Biochemist: The target is a contact-dependent growth inhibition system immunity protein: MPFDPRLTLEQLEGEKWSPPAPHSTTLERSVADLRGRPVDSLSAWELARLIGQKIGLKFLVPYALERLLAEREQGLMFLDDDLLTALLRCGEFFRENEASLAAKLLAFAESLDDEGPYLPPLIEKFRCETSR

The starting binder is a nanobody: QVQLQESGGGLVQAGGSLRLSCAASGRTISDYHVGWFRQAPGKEREFVAAISARGIIRNYADSVKGRFTISRDNAKNTVYLQMNSLKPEDTAVYYCAARSRFDPDINDVYWGQGTQVTVSS

The predicted pose of the binder on its target:
């Protein structure tokens, strides 16, 4: 459902993570920091990092898909491969929680020119995962 | 801040080919999504082709599909537009544009100065 994107994931989930331990990885520290920032302040790259780590998917998946589609609607043709590929790797989440959005993402991805070797196998995996 | 310089434009007969180059300086082009746009006199700027920062996604305007190919060479810090089977309707000033994959503002786009392409019959 819609949420106020000026909120942080910490606020939306009602859960404040403990500070990362000393010597935690750069990824662990980055993800912890990103949970404390307003969702609407996150770049596509930062959203993709959270989604890739399966963090906040209930809120971030619909938000990121809407953002990806809005870029196309506004006449901006810079399709963000960080966001697209992160979403395509969430097939299990889409199947279990967001079946209608899965169809929307699949249709969008299949509409792209895919002249490279990377996108077709990712789309096929997503299609298989969301059809089970 | 990334700076973009287009080259490779010129006069060509219909059916001919040109390759445009978009050379980046100040920043590495691998951090950017890059697109080509064109503007004919009296018309609004229109999308031609784009390639994502990692090169996974390419997108083309319907009017150029099958004739134009976008590519990137990160070692040369350059993005290319190969234009084949050119038509008089392709006559325009061609601009490259870049948007950082790290910038949360999707409207933060950096533009080159443009290169003229003229296709004669």
């Amino acid at each position: 459902m819609p949420f106020d994107p000026r909120l942080t994931l910490e606020q939306l989930e009602g859960e404040k993570w403990s500070p990362p331990a000393p010597h935690s990885t750069t990824l662990e520290r980055s993800v912890a920091d990103l949970r404390g920032r307003p969702v609407d302040s996150l770049s596509a790259w930062e959203l993709a990092r959270l989604i890739g780590q399966k963090i906040g998917l209930k809120f971030l998946v619909p938000y990121a898909l809407e953002r990806l589609l809005a870029e196309r609607e506004q006449g901006l043709m810079f399709l963000d491969d960080d966001l697209l590929t992160a979403l395509l790797r969430c097939g299990e989440f889409f199947r279990e929680n967001e079946a209608s959005l899965a169809a929307k993402l699949l249709a969008f991805a299949e509409s792209l020119d895919d002249e490279g070797p990377y996108l077709p196998p990712l789309i096929e995996k997503f299609r298989c995962e969301t059809s089970r | 801040q990334v700076q973009l310089q287009e080259s490779g434009g010129g006069l060509v007969q219909a059916g001919g080919s040109l390759r445009l180059s978009c050379a980046a300086s100040g920043r590495t082009i691998s951090d950017y999504h890059v697109g080509w746009f064109r503007q004919a006199p009296g018309k609004e700027r229109e999308f031609v082709a784009a390639i994502s920062a990692r090169g996974i996604i390419r997108n083309y305007a319907d009017s150029v599909k099958g004739r134009f190919t976008i590519s990137r060479d990160n070692a040369k810090n350059t993005v290319y537009l190969q234009m084949n089977s050119l038509k008089p309707e392709d006559t325009a000033v061609y601009y490259c544009a870049a948007r950082s994959r790290f910038d949360p503002d999707i409207n933060d786009v950096y533009w080159g100065q443009g290169t003229q392409v003229t296709v004669s019959s």

Structural biologist: Every structure and outcome here is a computed prediction, with no laboratory measurement behind it.

Biochemist: In the first trial, should I expect the binder substitutions p.Ile56Gly and p.Arg101Lys to leave binding intact, or change it?

Structural biologist: Change it for the better, by prediction, so both carry forward. Binder position 56 in CDR2 trades packing against target Asp81, Tyr118 and Leu119 for a backbone hydrogen bond to Asp81. In CDR3, position 101 loses its salt bridge to target Asp82. These contacts don't readily explain the gain.

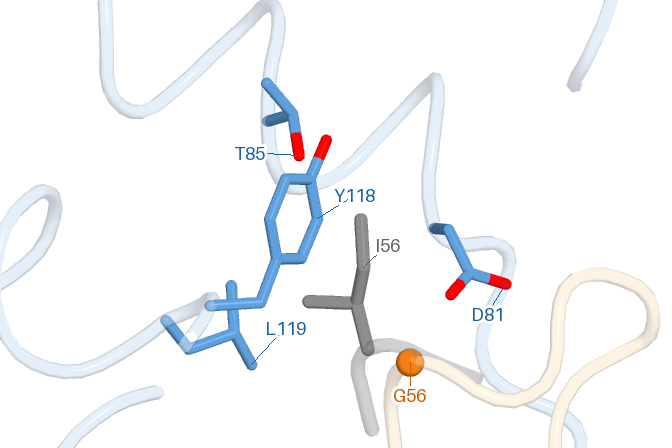
The p.Ile56Gly site, with the old side chain gray, the new residue orange, and target Asp81, Thr85, Tyr118 and Leu119 blue. These views use one predicted model apiece and draw its polar contacts as dashes; the text follows the consensus of the predictions, so the two can differ.

Biochemist: Should p.Gly55Tyr be considered a gain-of-binding variant?

Structural biologist: Yes, it gains predicted binding and joins the best design so far. The glycine only grazes target Asp81. Tyrosine makes a backbone hydrogen bond to it, replacing the one from binder Gly56, and rests against target Asp81, Thr85 and Tyr118. Its broad ring probably helps by covering that surface.

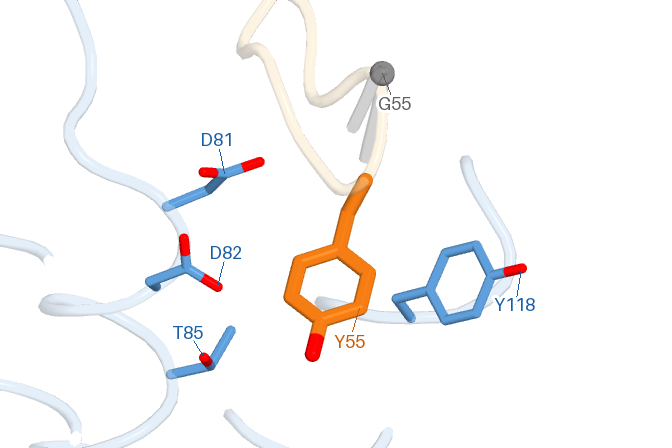
The p.Gly55Tyr site beside target Asp81, Thr85 and Tyr118, with the old binder laid onto the new pose.

Biochemist: Does p.Tyr55Val with p.Ile57Tyr make a stronger binder than the best design so far, or a weaker one?

Structural biologist: A far weaker one, as modelled. Binder Val55 keeps target Tyr118 but stops packing against Asp81 and Thr85. Binder Tyr57 reaches those residues instead, giving up target Asp114. Moving the ring apparently doesn't compensate, though either substitution could be responsible.

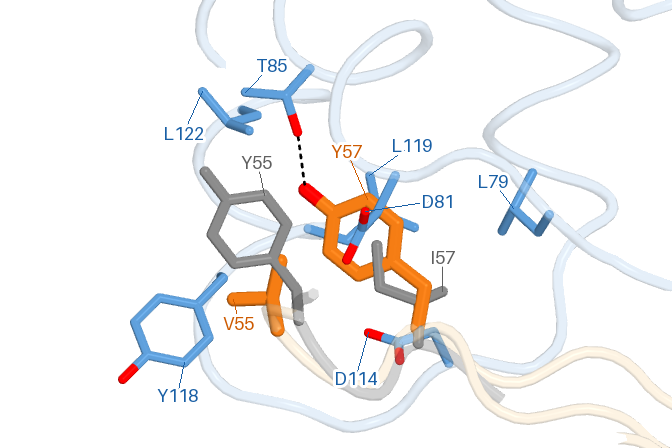
The p.Tyr55Val and p.Ile57Tyr sites with target Leu79, Asp81, Thr85, Asp114 and Tyr118.

Biochemist: Would p.Tyr55Arg leave binding intact, or change it?

Structural biologist: Predicted binding changes greatly for the worse. Arginine keeps tyrosine's contacts and adds salt bridges to target Asp81 and Asp82, but approaches the target's positive Arg89. Binder Arg54 also loses its backbone hydrogen bond to Asp81. Repulsion and a disturbed neighbour may outweigh the new bridges.

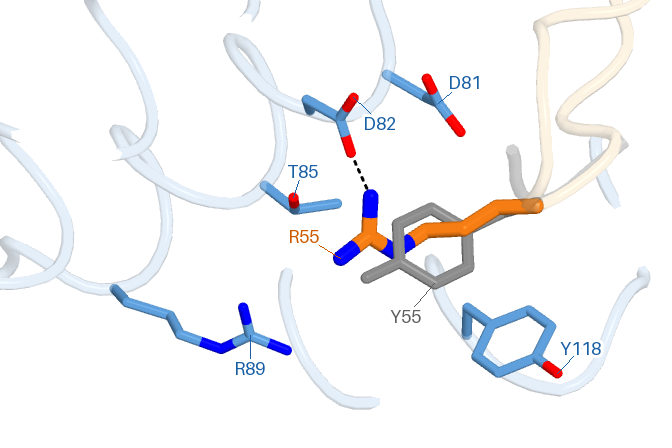
The p.Tyr55Arg site with target Asp81, Asp82 and Arg89.

Biochemist: Does p.Gly35Ile with p.Ile106Arg count as a gain of binding?

Structural biologist: No, the prediction is neutral, and neither is kept. In CDR1, Ile35 meets target Met77 and Phe78, while binder Phe37 loses Phe78. In CDR3, position 106 leaves target Ala70 and Glu71 for the like-charged Arg67. Gains and losses may cancel.

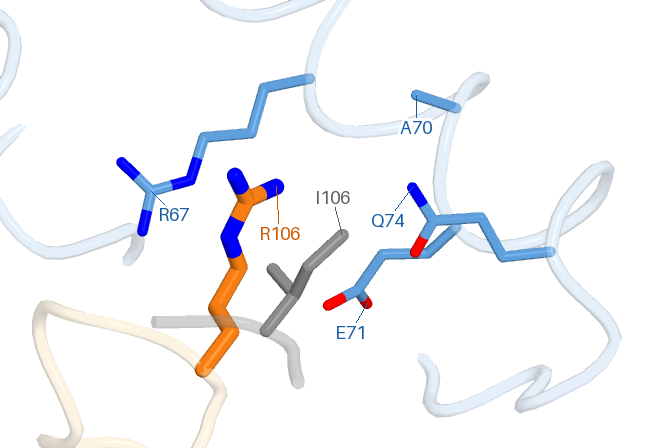
The p.Ile106Arg site with target Arg67, Ala70 and Glu71.

Biochemist: Which better describes p.Ser52Lys, p.Ile57Leu and p.Asn59Tyr together: stronger or weaker?

Structural biologist: Much weaker, by prediction. Beforehand, binder Ser52 hydrogen-bonds to target Asp81, while binder Ile57 and Asn59 cover target Leu79, Leu112, Asp114 and Leu119. The variant cannot be placed reliably, so its contacts are unknown and no single substitution takes the blame.

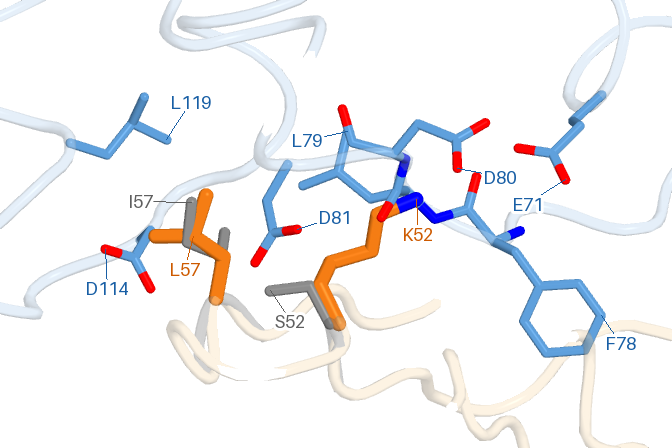
The p.Ser52Lys and p.Ile57Leu sites near target Leu79, Asp81 and Leu119, with the variant laid onto the earlier pose.

Biochemist: Should I expect p.Ile57Val, p.Phe102Val and p.Ile106Leu to change binding?

Structural biologist: Yes, the computed change is for the worse. Binder Val57 keeps the same partners and Val102 still meets target Trp45, but binder Leu106 loses target Ala70 and only brushes Glu71. The smaller valines may fill their sites less well.

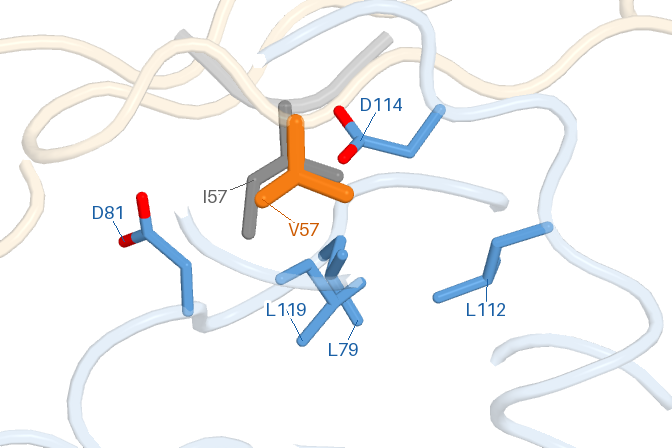
The p.Ile57Val site with target Leu79, Asp114 and Leu119.

Biochemist: Is p.Ala97Asp with p.Asp105Arg a gain-of-binding variant?

Structural biologist: No, it loses predicted binding. Binder Asp97 presses against target Phe78, which alanine hardly reaches, and burying a charge there could be costly. Binder position 105 goes from no steady contact to skimming target Ser41. Elsewhere, some packing against target Ser43, Asp80 and Asp82 disappears.

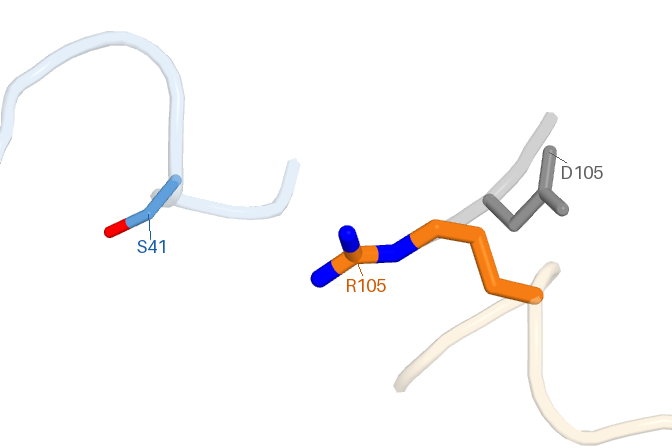
The p.Asp105Arg site near target Ser41, with the old binder laid onto the new pose.

Biochemist: Is p.Ile106Leu alone a stronger binder, or a weaker one?

Structural biologist: Neither; it is predicted to bind equivalently, so isoleucine stays. Leucine keeps target Glu71 and loses Ala70. This suggests that the earlier loss with p.Ile106Leu involves one or both accompanying valines.

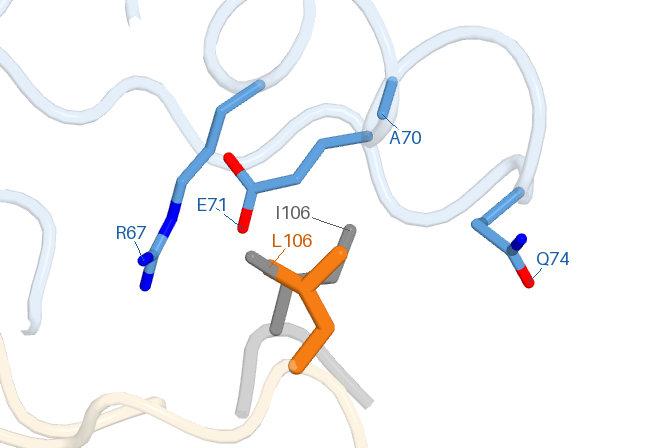
The p.Ile106Leu site with target Arg67, Ala70 and Glu71.

Biochemist: Would p.Ile57Arg, p.Asn59Asp and p.Arg99Gly leave binding intact?

Structural biologist: No, predicted binding is far worse, and no dependable arrangement emerges. Removing binder Arg99 takes away the side chain that pairs with target Glu71 and Asp80 and lies against Phe78. The other substitutions put charges where the binder meets target leucines. Any of these could contribute.

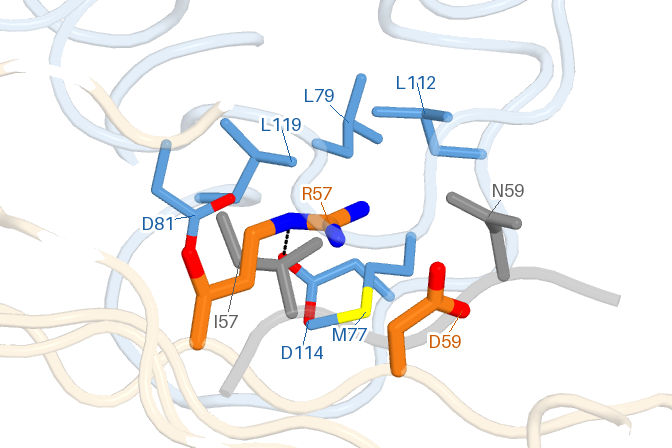
The p.Ile57Arg and p.Asn59Asp sites with target Leu79, Leu112, Asp114 and Leu119.

Biochemist: Should p.Pro104Glu be considered a gain of binding?

Structural biologist: No, modelled binding is about the same, so it isn't adopted. Glutamate keeps target Ser43, swaps a backbone hydrogen bond to target Arg67 for a salt bridge, and hydrogen-bonds to the target's Ala44 backbone. These bonds may merely repay the cost of shedding water.

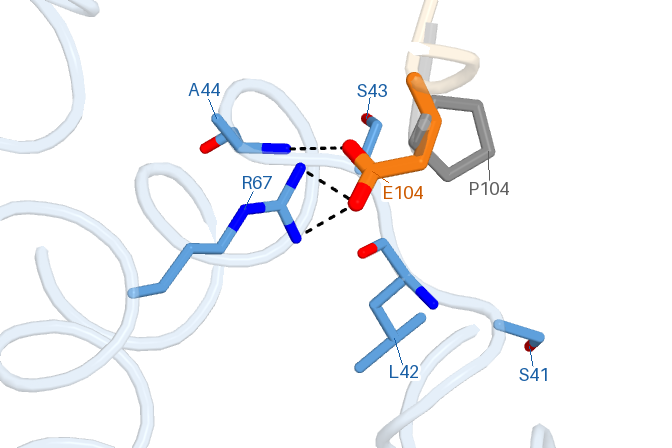
The p.Pro104Glu site with target Ser43, Ala44 and Arg67.

Biochemist: Which describes p.Gly35Tyr: stronger or weaker?

Structural biologist: Weaker, in the prediction. Tyrosine reaches target Met77 and Phe78, where glycine contributes little, but binder Phe37 loses Phe78 and binder His33 loses target Leu79. Since isoleucine seems tolerated here, the larger ring may crowd its neighbours.

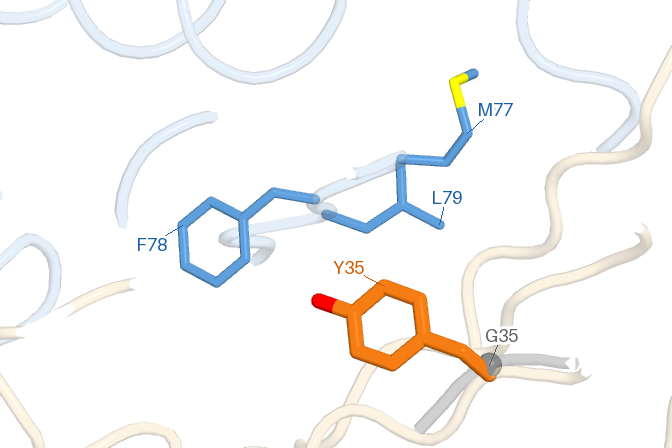
The p.Gly35Tyr site with target Met77, Phe78 and Leu79.

Biochemist: Should I expect p.Arg54Lys to leave binding intact, or change it?

Structural biologist: Expect it to stay intact, with arginine retained in the best design so far. Both residues make a backbone hydrogen bond to target Asp81 and a salt bridge to Asp82, so either positive side chain appears to serve.

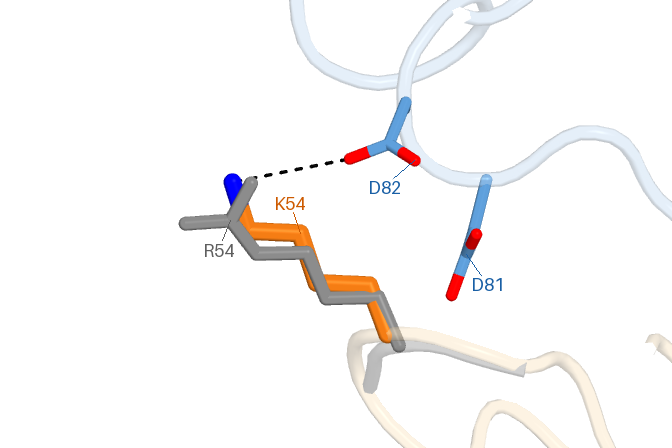
The p.Arg54Lys site with target Asp81 and Asp82.

Biochemist: Is p.His33Leu with p.Tyr55Asn a gain-of-binding variant?

Structural biologist: No, computed binding falls. Binder Leu33 still lies along target Phe78, Leu79 and Asp80, but cannot make histidine's hydrogen bonds to Asp80 and the Leu79 backbone. Binder Asn55 adds a hydrogen bond to target Asp81 while losing packing there and at Thr85. Either loss could matter.

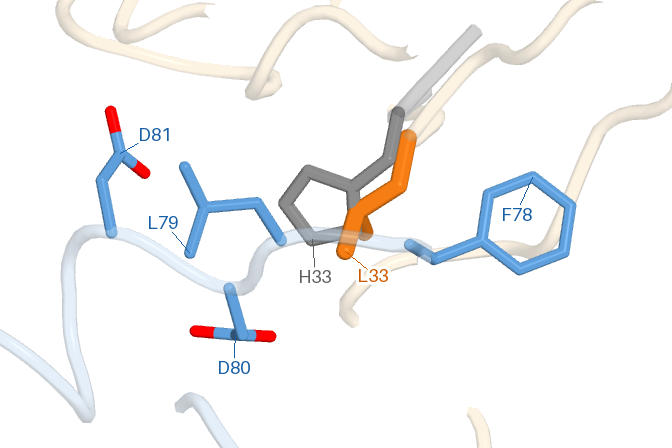
The p.His33Leu site with target Phe78, Leu79 and Asp80.

Biochemist: Does p.Val34Tyr with p.Ile106Val bind more strongly, or more weakly?

Structural biologist: Neither; the prediction is about level, and the pair is dropped. Binder position 34 scarcely reaches target Phe78 with either residue. Binder Val106 keeps target Glu71 and loses Ala70, again suggesting that this contact is dispensable.

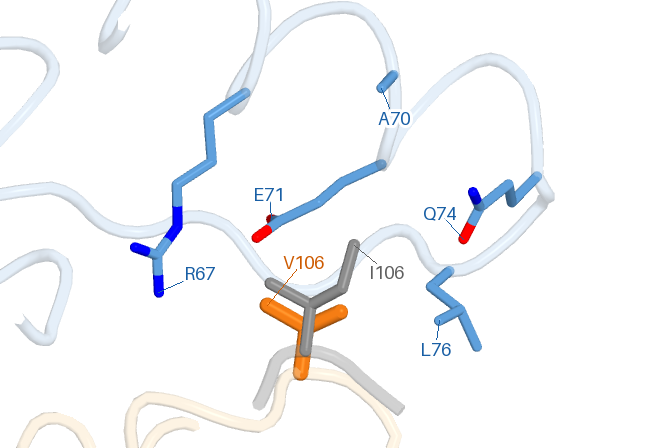
The p.Ile106Val site with target Arg67, Ala70 and Glu71.

Biochemist: Would p.Lys101Arg, p.Asp103Ser and p.Pro104Val leave binding intact, or change it?

Structural biologist: Change it for the better, as modelled, and all are kept. Restoring binder Arg101 recovers the salt bridge to target Asp82. Binder position 103, previously peripheral, gains a backbone hydrogen bond to target Arg67. Binder Val104 keeps proline's backbone bond to Arg67 and extends its packing from target Ser43 to Ser41 and Leu42. The trial doesn't separate their contributions.

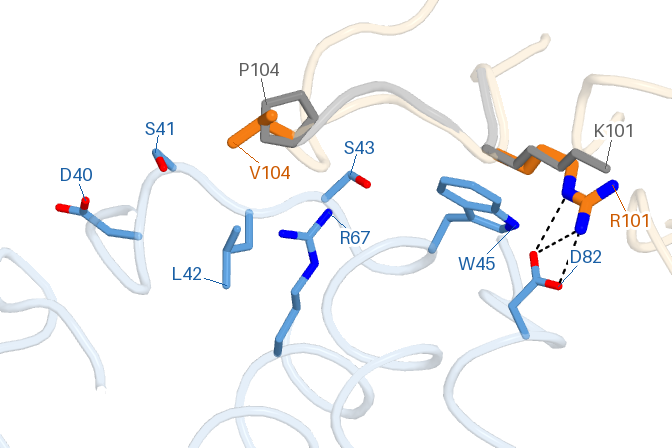
The p.Pro104Val and p.Lys101Arg sites with target Ser41, Leu42, Ser43, Arg67 and Asp82.

Biochemist: Which design is best overall?

Structural biologist: The one carrying p.Gly55Tyr, p.Ile56Gly, p.Asp103Ser and p.Pro104Val, predicted to bind far better than the start, with a confidently modelled interface: QVQLQESGGGLVQAGGSLRLSCAASGRTISDYHVGWFRQAPGKEREFVAAISARYGIRNYADSVKGRFTISRDNAKNTVYLQMNSLKPEDTAVYYCAARSRFSVDINDVYWGQGTQVTVSS

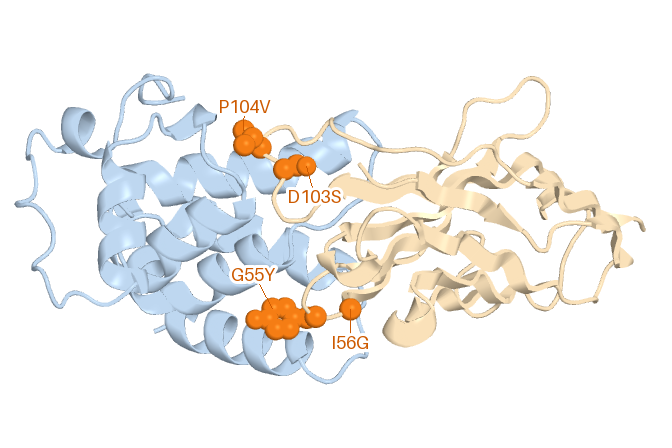
The whole final complex, with the target pale blue, the binder pale orange, and side chains that differ from the start as orange spheres.

Biochemist: What does this target want from a binder?

Structural biologist: The predictions favor a grip on the target's stretch from Met77 to Asp82, which runs from hydrophobic to acidic. Binder Phe37, Phe47, Ile57 and Val109 cover the hydrophobic part. The acidic part takes hydrogen bonds from binder His33 and Ser52, and salt bridges from Arg99, Arg101 and either arginine or lysine at 54.

The clearest single gain is tyrosine at binder position 55, tested beside Gly56. Serine at 103 and valine at 104 are favored in combination with Arg101, with their backbones facing target Arg67. Binder position 106 tolerates several side chains.

The predictions disfavor arginine at binder position 55, near target Arg89, and a bulky ring at 35. More tentatively, because the substitutions come in groups, they argue against an acid beside target Phe78 and against replacing binder His33, Ser52, Ile57 or Arg99. A new contact seems to help only if it outweighs what its neighbours lose.